Q: What is the target, and where is its binding site?

A: It is a DUF433 domain-containing protein from Gammaproteobacteria, possibly just one domain of it. The modelled site spans helices and adjoining loops, mixing hydrophobic and charged residues.

Q: Here is the target: MVEIQNEIRGGVPVLKGTRIPVAKILAELTEDMTLTDIAKDYNINVQQVRMFIEGLAILLDRSFQS

And here is the starting antibody Fv, numbered sequentially along each chain: VH: EVQLVESGGGLVQPGGSLRLSCAASGFNFGLSAMHWVRQAPGKGLEWVAEFFIFADKRYYADSVKGRFTISADTSKNTAYLQMNSLRAEDTAVYYCARSRFTIDGDRLIPTIAYWGQGTLVTVSS VL: DIQMTQSPSSLSASVGDRVTITCRASQSVGNSVAWYQQKPGKAPKLLIYSASRLQSGVPSRFSGSRSGTDFTLTISSLQPEDFATYYCQQRRRGISTFGQGTKVEIK

Computed backbone of the complex, before any changes:
Amino acid sequence: MVEIQNEIRGGVPVLKGTRIPVAKILAELTEDMTLTDIAKDYNINVQQVRMFIEGLAILLDRSFQS
Amino acid sequence: EVQLVESGGGLVQPGGSLRLSCAASGFNFGLSAMHWVRQAPGKGLEWVAEFFIFADKRYYADSVKGRFTISADTSKNTAYLQMNSLRAEDTAVYYCARSRFTIDGDRLIPTIAYWGQGTLVTVSS
Amino acid sequence: DIQMTQSPSSLSASVGDRVTITCRASQSVGNSVAWYQQKPGKAPKLLIYSASRLQSGVPSRFSGSRSGTDFTLTISSLQPEDFATYYCQQRRRGISTFGQGTKVEIK
């Protein structure tokens, strides 16, 4: 779901198959945009966004427990 | 393990300035959402500011907007709170904190999950 | 801003009691509510997130629930280590608000 696009500062995590930075998706969600809103704004499948965000939430939660 | 260590608290006069630091370790700092939360002596918790470092998005409580600036230096894994035009009512223990993210239905919910030990700021003549 | 009205401000209870603390949001916050425990001289500790989900490492006697804009923290059987102050918190549109706190004291 996530890949690192290796750019100027050592790569940026992006949604697989796109150039959309993961951090931008997270920021928009904190502005009360829903997964559906994000999918529309980037013209991508909402299920792709959902699967990515669900996977990322698990990874971030793991860092709290370790 | 996640560690957050605040520093920079102290005594300052009204109208003065102070910068708090929060040294962070044990997680990816650049992908984090960081907070400052304060607690006046004998009082409840008051959220102050939130910084989504990865997206350069900052949010402030109305009580500090225009006077406080949250920032970070990713090369030092350190978050900051610059406090200007300080007032007596800013006297509090200031906590640095970090959010975790969870999915709830069609929304992402950031929740403050890790807290530092706090640093005391006293604004007094 | 959304206000969180927490009640009661304090309560006295005995070990083994069922304790219920409530927060009412002044407008809809969905499930974006968390509950924290704080002991004197210590930082707050997350208990419940997303209104009803138990944080890892928190005993199962703690639970959270939501009915509309009313949120409840329940301790099913109070233990000696549970005497503390409890706070609810909401976050919407980038702005967070805490309830005023509930001090749970030994009877």

How are mutants judged?

A: Nothing is measured in a lab; every structure and effect is a computed prediction. Each mutant is made from and compared with the best design so far, the parent sequence.

Q: Should I expect heavy-chain Phe52Leu/Phe54Ile/Phe101Met to leave binding intact, or change it?

A: Expect a change for the better. In CDR-H2, Leu52 keeps target Thr30 and adds Leu26, while Ile54 only grazes target Ala23 and Leu26, where the ring rested. In CDR-H3, Met101 stays on target Leu60. Aliphatic side chains may fit this surface better, though no single mutation can be credited. All three carry forward.

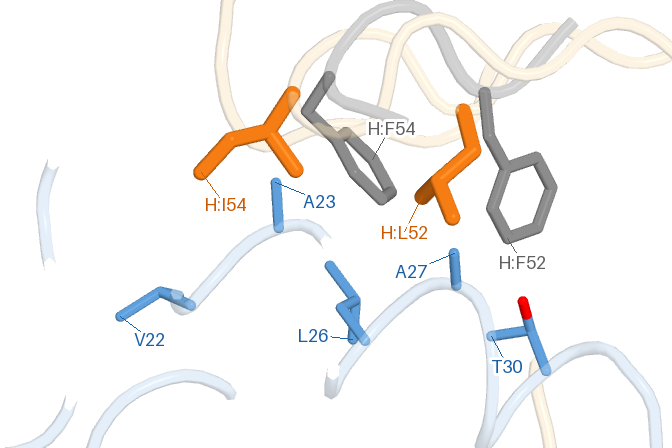
Heavy-chain Phe52Leu/Phe54Ile, with old side chains gray, new ones orange, and target residues including Ala23, Leu26 and Thr30 blue. Throughout, dashed lines are the polar contacts of just the one model drawn; some don't hold up in repeat predictions, and the text doesn't count them.

Q: Is the interaction likely to be reinforced by heavy-chain Ile103Tyr/Asp106Phe?

A: No, it is predicted to be severely undermined. In the parent's CDR-H3, Ile103 lies against target Arg50, Ile53 and Glu54, and Asp106 hydrogen-bonds to target Leu35 and Thr36. The mutant cannot be placed reliably; two rings may crowd this patch.

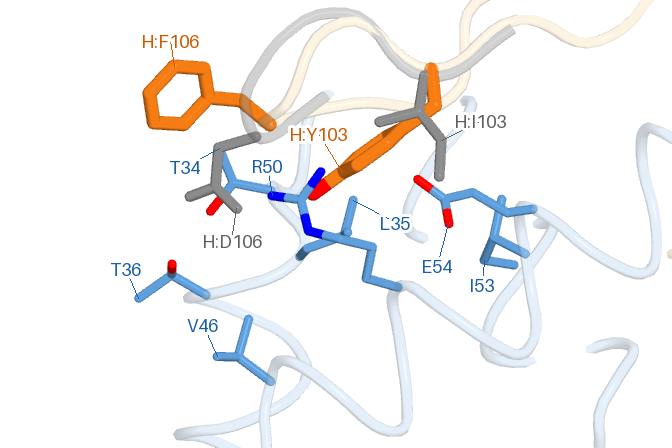
Heavy-chain Ile103Tyr/Asp106Phe overlaid on the parent pose, near target Thr36, Arg50 and Ile53.

Q: Does heavy-chain Gly30Arg/Ser32Ala improve complementarity at the interface?

A: Yes, predicted binding improves. In CDR-H1, Gly30 has no stable contact, whereas Arg30 hydrogen-bonds to the backbone of target Gly11. Heavy-chain position 32 skims target Leu60 either way. Arginine's reach may help, but it is not tested alone. Both mutations join the parent sequence.

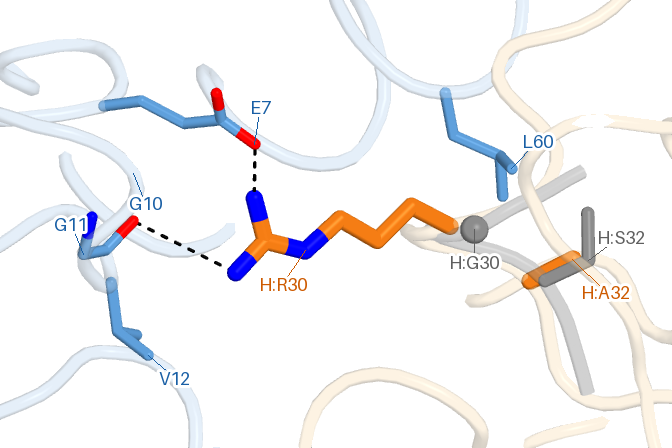
Heavy-chain Gly30Arg/Ser32Ala with target Gly11 and Leu60.

Q: Would heavy-chain Asn28Met/Arg30Leu/Arg98Leu be expected to bind less well than the parent sequence?

A: Yes, weaker binding is predicted. Met28 trades a backbone hydrogen bond with target Leu60 for one with Ser63, Leu30 loses target Gly11, and Leu98 gives up a salt bridge to target Asp61. New packing on target Leu59 and Phe64 apparently fails to compensate.

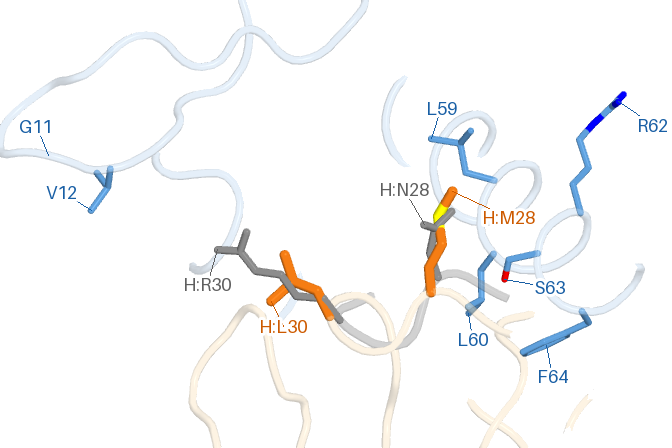
Heavy-chain Asn28Met/Arg30Leu with target Gly11, Leu60 and Ser63.

Q: What does heavy-chain Leu31Met/Asp106Tyr do to affinity?

A: It sharply lowers predicted affinity, leaving no dependable pose. The parent's Leu31 nestles against target Leu56, Leu59 and Leu60, while Asp106 grips target Thr34 through Thr36. Tyrosine may be too large to reproduce aspartate's hydrogen bonds, though methionine could also contribute.

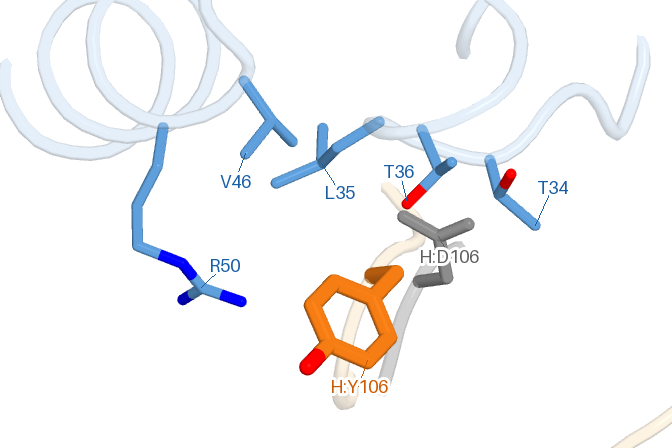
Heavy-chain Asp106Tyr with target Thr34, Leu35 and Thr36.

Q: Should I expect heavy-chain Ala55Tyr/Arg98Ala to preserve binding, or change it?

A: Expect a change, much for the worse. Ala55 sits against target Ala23, where a ring may not fit, and alanine cannot replace Arg98's salt bridge to target Asp61. The mutant's own contacts are too uncertain to describe.

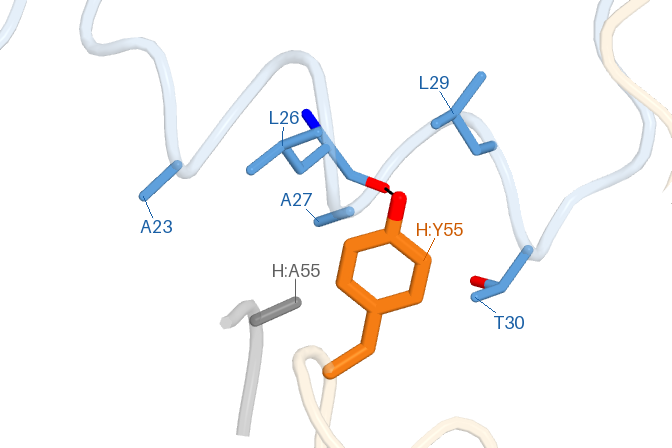
Heavy-chain Ala55Tyr with target Ala23, Leu26 and Ala27.

Q: Is heavy-chain Phe27Leu/Gly105Gln likely to reinforce the interaction?

A: No, it is predicted to undermine it greatly. Leu27 loses the ring's contact with target Leu60, and neighbouring heavy-chain Asn28 loses its backbone bond there. Gln105 retains glycine's backbone bond to target Arg50, so the visible damage points toward CDR-H1.

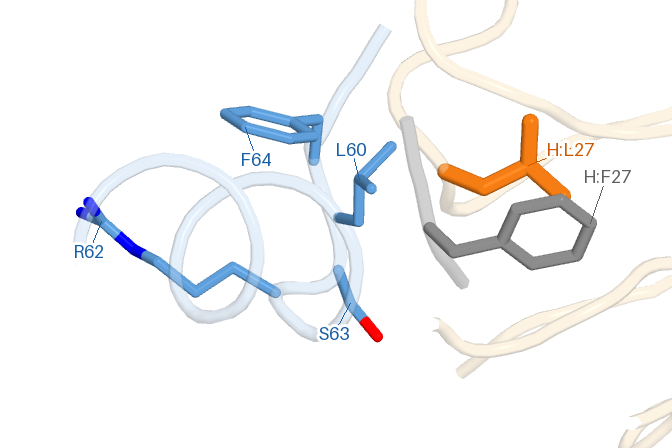
Heavy-chain Phe27Leu with target Leu60 and Phe64.

Q: Does heavy-chain Gly26Glu/Asn28Thr/Tyr59Val make the interface more complementary?

A: No, modelled binding worsens. Thr28 bonds to target Ser63 instead of Leu60, and Val59 loses tyrosine's hydrogen bond to target Glu31. Either loss could matter; heavy-chain position 26 remains peripheral.

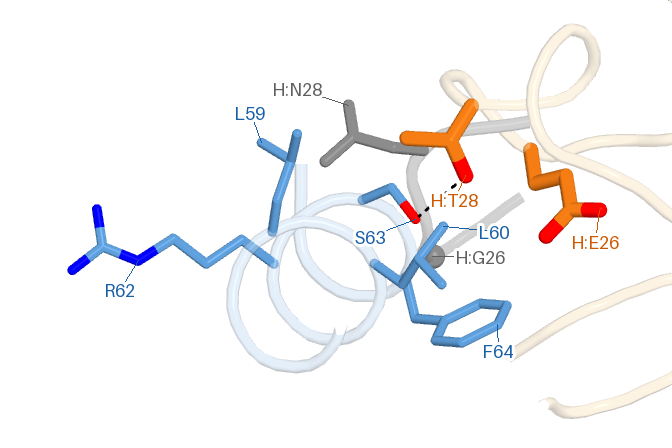
Heavy-chain Gly26Glu/Asn28Thr with target Leu60, Ser63 and Phe64.

Q: Would weaker binding be expected from heavy-chain Ala55Thr/Tyr59Phe/Ser99Val?

A: Yes, this mutant is predicted to bind less well than the parent sequence. Thr55 extends its contact from target Ala23 to Leu26 and Ala27, and Val99, like serine, just brushes target Leu60. Phe59 lacks the hydroxyl that bonds to target Glu31, a plausible cause.

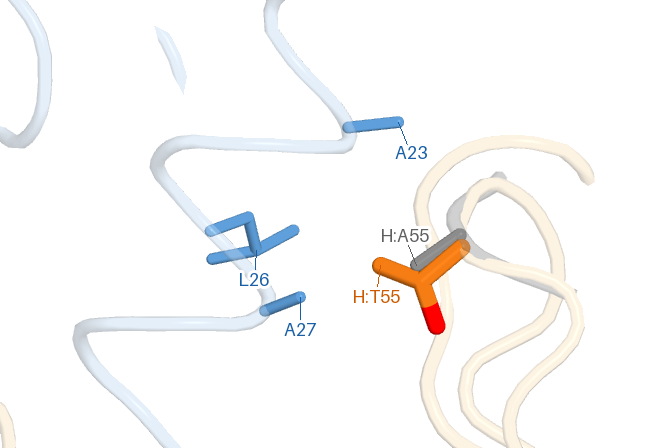
Heavy-chain Ala55Thr with target Ala23, Leu26 and Ala27.

Q: What does heavy-chain Ala32Gly with light-chain Gly94Asp do to affinity?

A: Computed affinity falls steeply, and no convincing pose emerges. The original residues only graze target Leu60 and Thr30, respectively, so the contacts do not explain this. Repulsion between the new aspartate and target Glu31 is one possibility.

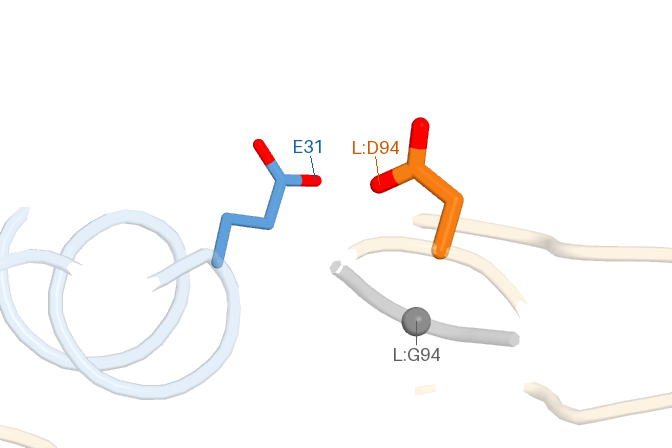
Light-chain Gly94Asp overlaid on the parent pose, near target Glu31.

Q: Should I expect heavy-chain Asn28Ala/Gly105Tyr with light-chain Arg91Leu to leave binding intact?

A: No, expect it to become far worse. In the parent sequence these residues make hydrogen bonds involving backbone atoms with target Leu60, Arg50 and Thr30, respectively. Such bonds need precise geometry, which may be disturbed, but the mutant has no trustworthy pose to inspect.

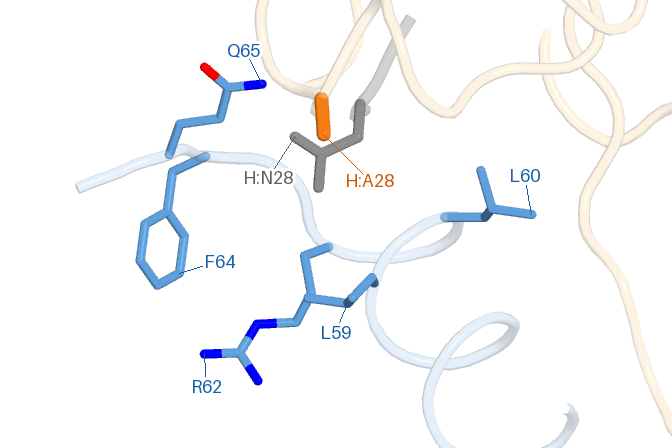
Heavy-chain Asn28Ala with target Leu60 and Phe64.

Q: Is the interaction likely to be reinforced by heavy-chain Gly26His/Asp106Leu/Arg107Asn?

A: No, it is expected to be badly undermined, with the antibody's placement uncertain. Gly26 has little contact to lose. However, leucine cannot make Asp106's side-chain hydrogen bonds at target Thr36, and asparagine lacks the charge for Arg107's salt bridge to target Asp32.

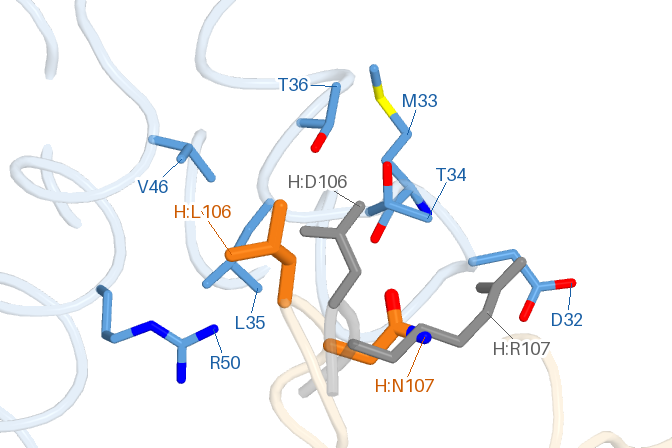
Heavy-chain Asp106Leu/Arg107Asn overlaid on the parent pose, near target Asp32, Thr34 and Thr36.

Q: Does heavy-chain Tyr59Ser/Ile103Tyr/Gly105Glu improve complementarity?

A: No, predicted binding worsens greatly, and the antibody shifts. Ser59 loses target Glu31, Tyr103 keeps target Ile53 but leaves Leu35 and Arg50, and Glu105 loses the backbone bond to target Arg50. Larger side chains may unseat CDR-H3.

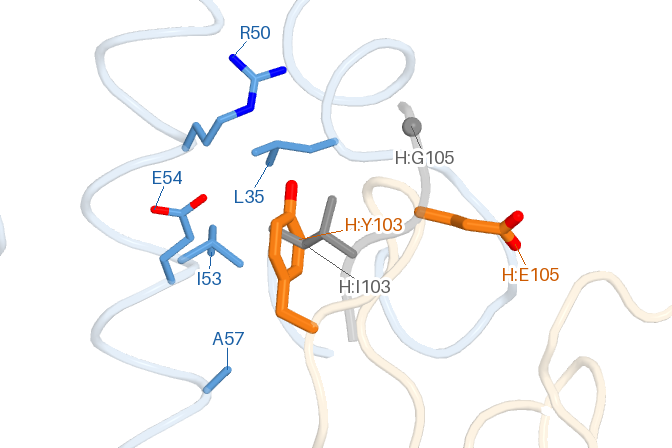
Heavy-chain Ile103Tyr/Gly105Glu with target Leu35, Arg50 and Ile53.

Q: Would heavy-chain Thr102Ser/Pro110Val with light-chain Arg93Lys be expected to bind less well than the parent sequence?

A: No, better binding is predicted. Lys93 rests against target Glu31 and Asp32, without arginine's salt bridge to the latter. Val110 loses proline's contact with target Thr30, and heavy-chain position 102 has no stable contact either way. The benefit may be indirect, since heavy-chain Ile54, Ala55 and Met101 gain packing on target Leu26, Ala27 and Leu56, respectively. All three mutations carry forward.

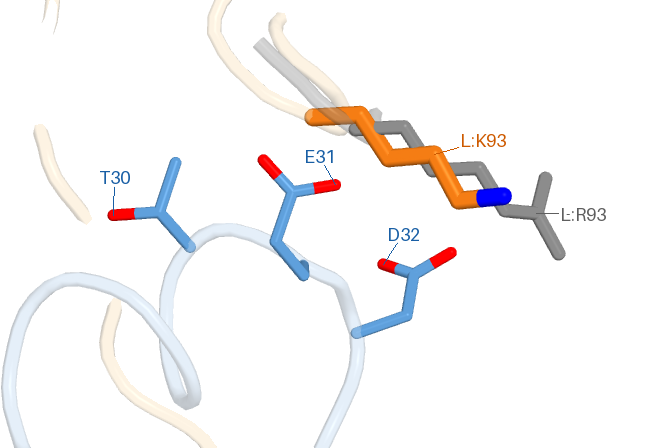
Light-chain Arg93Lys with target Thr30, Glu31 and Asp32.

Q: What does heavy-chain Leu52Phe/Arg98Lys/Asp106Tyr do to affinity?

A: It greatly lowers expected affinity, with no reliable placement. The parent residues engage target Leu26, Asp61 and Thr34 through Thr36, respectively. Phe52 is accommodated in the starting design and Lys98 keeps its charge, so suspicion falls mainly on losing Asp106.

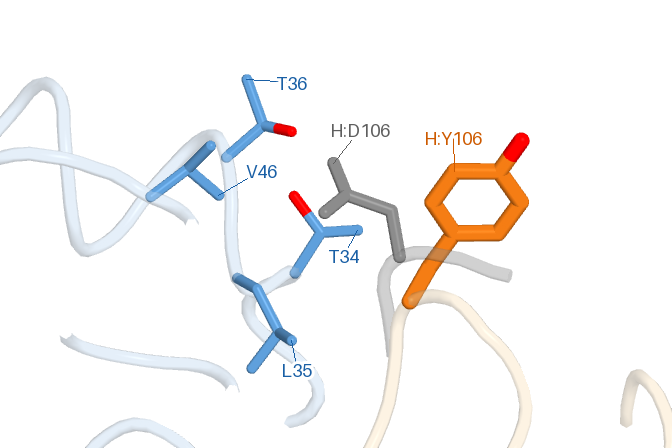
Heavy-chain Asp106Tyr with target Thr34, Thr36 and Val46.

Q: Should I expect heavy-chain Leu108Asn with light-chain Lys93Pro to leave binding intact, or change it?

A: Expect a large change for the worse, with no clear pose. Leu108 covers target Leu29 and Ile53, a greasy patch probably ill suited to asparagine. Proline removes lysine's reach toward target Glu31 and Asp32 and may distort CDR-L3.

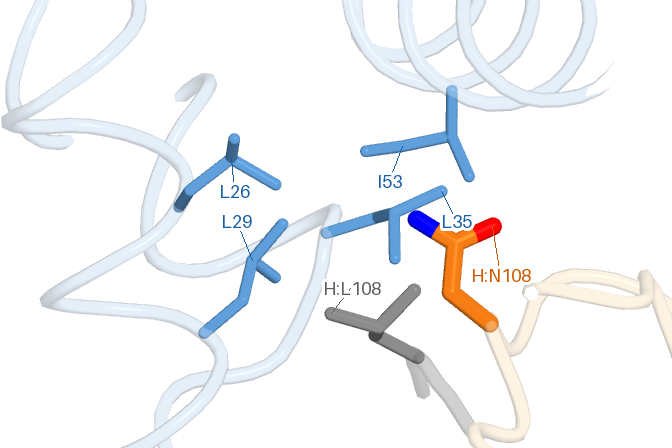
Heavy-chain Leu108Asn overlaid on the parent pose, near target Leu29 and Ile53.

Q: Is heavy-chain Ile54Leu/Arg107Asn with light-chain Arg91Ala likely to reinforce the interaction?

A: No, it is predicted to weaken it severely. Leu54 keeps target Val22 but exchanges Leu26 for Pro13. Asn107 loses the hydrogen bond to target Asp32's backbone, perhaps for lack of reach, and Ala91 loses a faint contact with target Thr30.

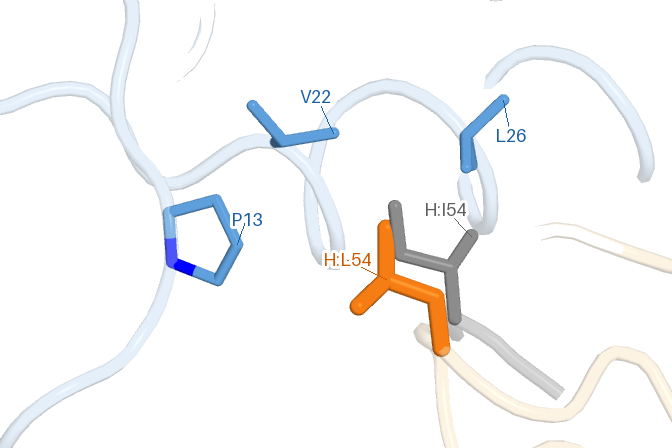
Heavy-chain Ile54Leu with target Pro13, Val22 and Leu26.

Q: Which design comes out best?

A: The one combining heavy-chain Gly30Arg/Ser32Ala/Phe52Leu/Phe54Ile/Phe101Met/Thr102Ser/Pro110Val with light-chain Arg93Lys: VH: EVQLVESGGGLVQPGGSLRLSCAASGFNFRLAAMHWVRQAPGKGLEWVAEFLIIADKRYYADSVKGRFTISADTSKNTAYLQMNSLRAEDTAVYYCARSRMSIDGDRLIVTIAYWGQGTLVTVSS VL: DIQMTQSPSSLSASVGDRVTITCRASQSVGNSVAWYQQKPGKAPKLLIYSASRLQSGVPSRFSGSRSGTDFTLTISSLQPEDFATYYCQQRRKGISTFGQGTKVEIK

Its predicted binding is far better than the starting design's, with moderate confidence in the interface.

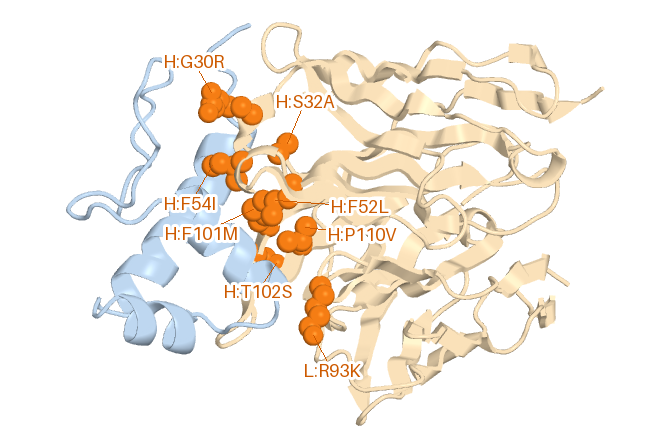
The final complex, with the target pale blue, the binder pale orange and side chains that differ from the start as orange spheres.

Q: What does this target want from a binder?

A: Every mutant combines mutations, so individual preferences are inferred. The predictions favor hydrophobic cover on the target's helices: heavy-chain Phe27, Leu31 and Met101 around target Leu56 and Leu60, aliphatic heavy-chain Leu52 and Ile54 at target Leu26, and heavy-chain Ile103 and Leu108 at target Ile53.

They also favor specific polar partners: heavy-chain Asp106 for target Thr34 through Thr36, heavy-chain Tyr59 for target Glu31, heavy-chain Arg98 for target Asp61, and heavy-chain Asn28 along target Leu60's backbone. Basic side chains suit the region around target Asp32, supplied by heavy-chain Arg107 and light-chain Arg92 and Lys93.

On the heavy chain, they argue against enlarging Ala55 or Gly105, putting a ring at 103, making 108 polar and, most consistently, replacing Asp106 with a bulky hydrophobic or aromatic residue.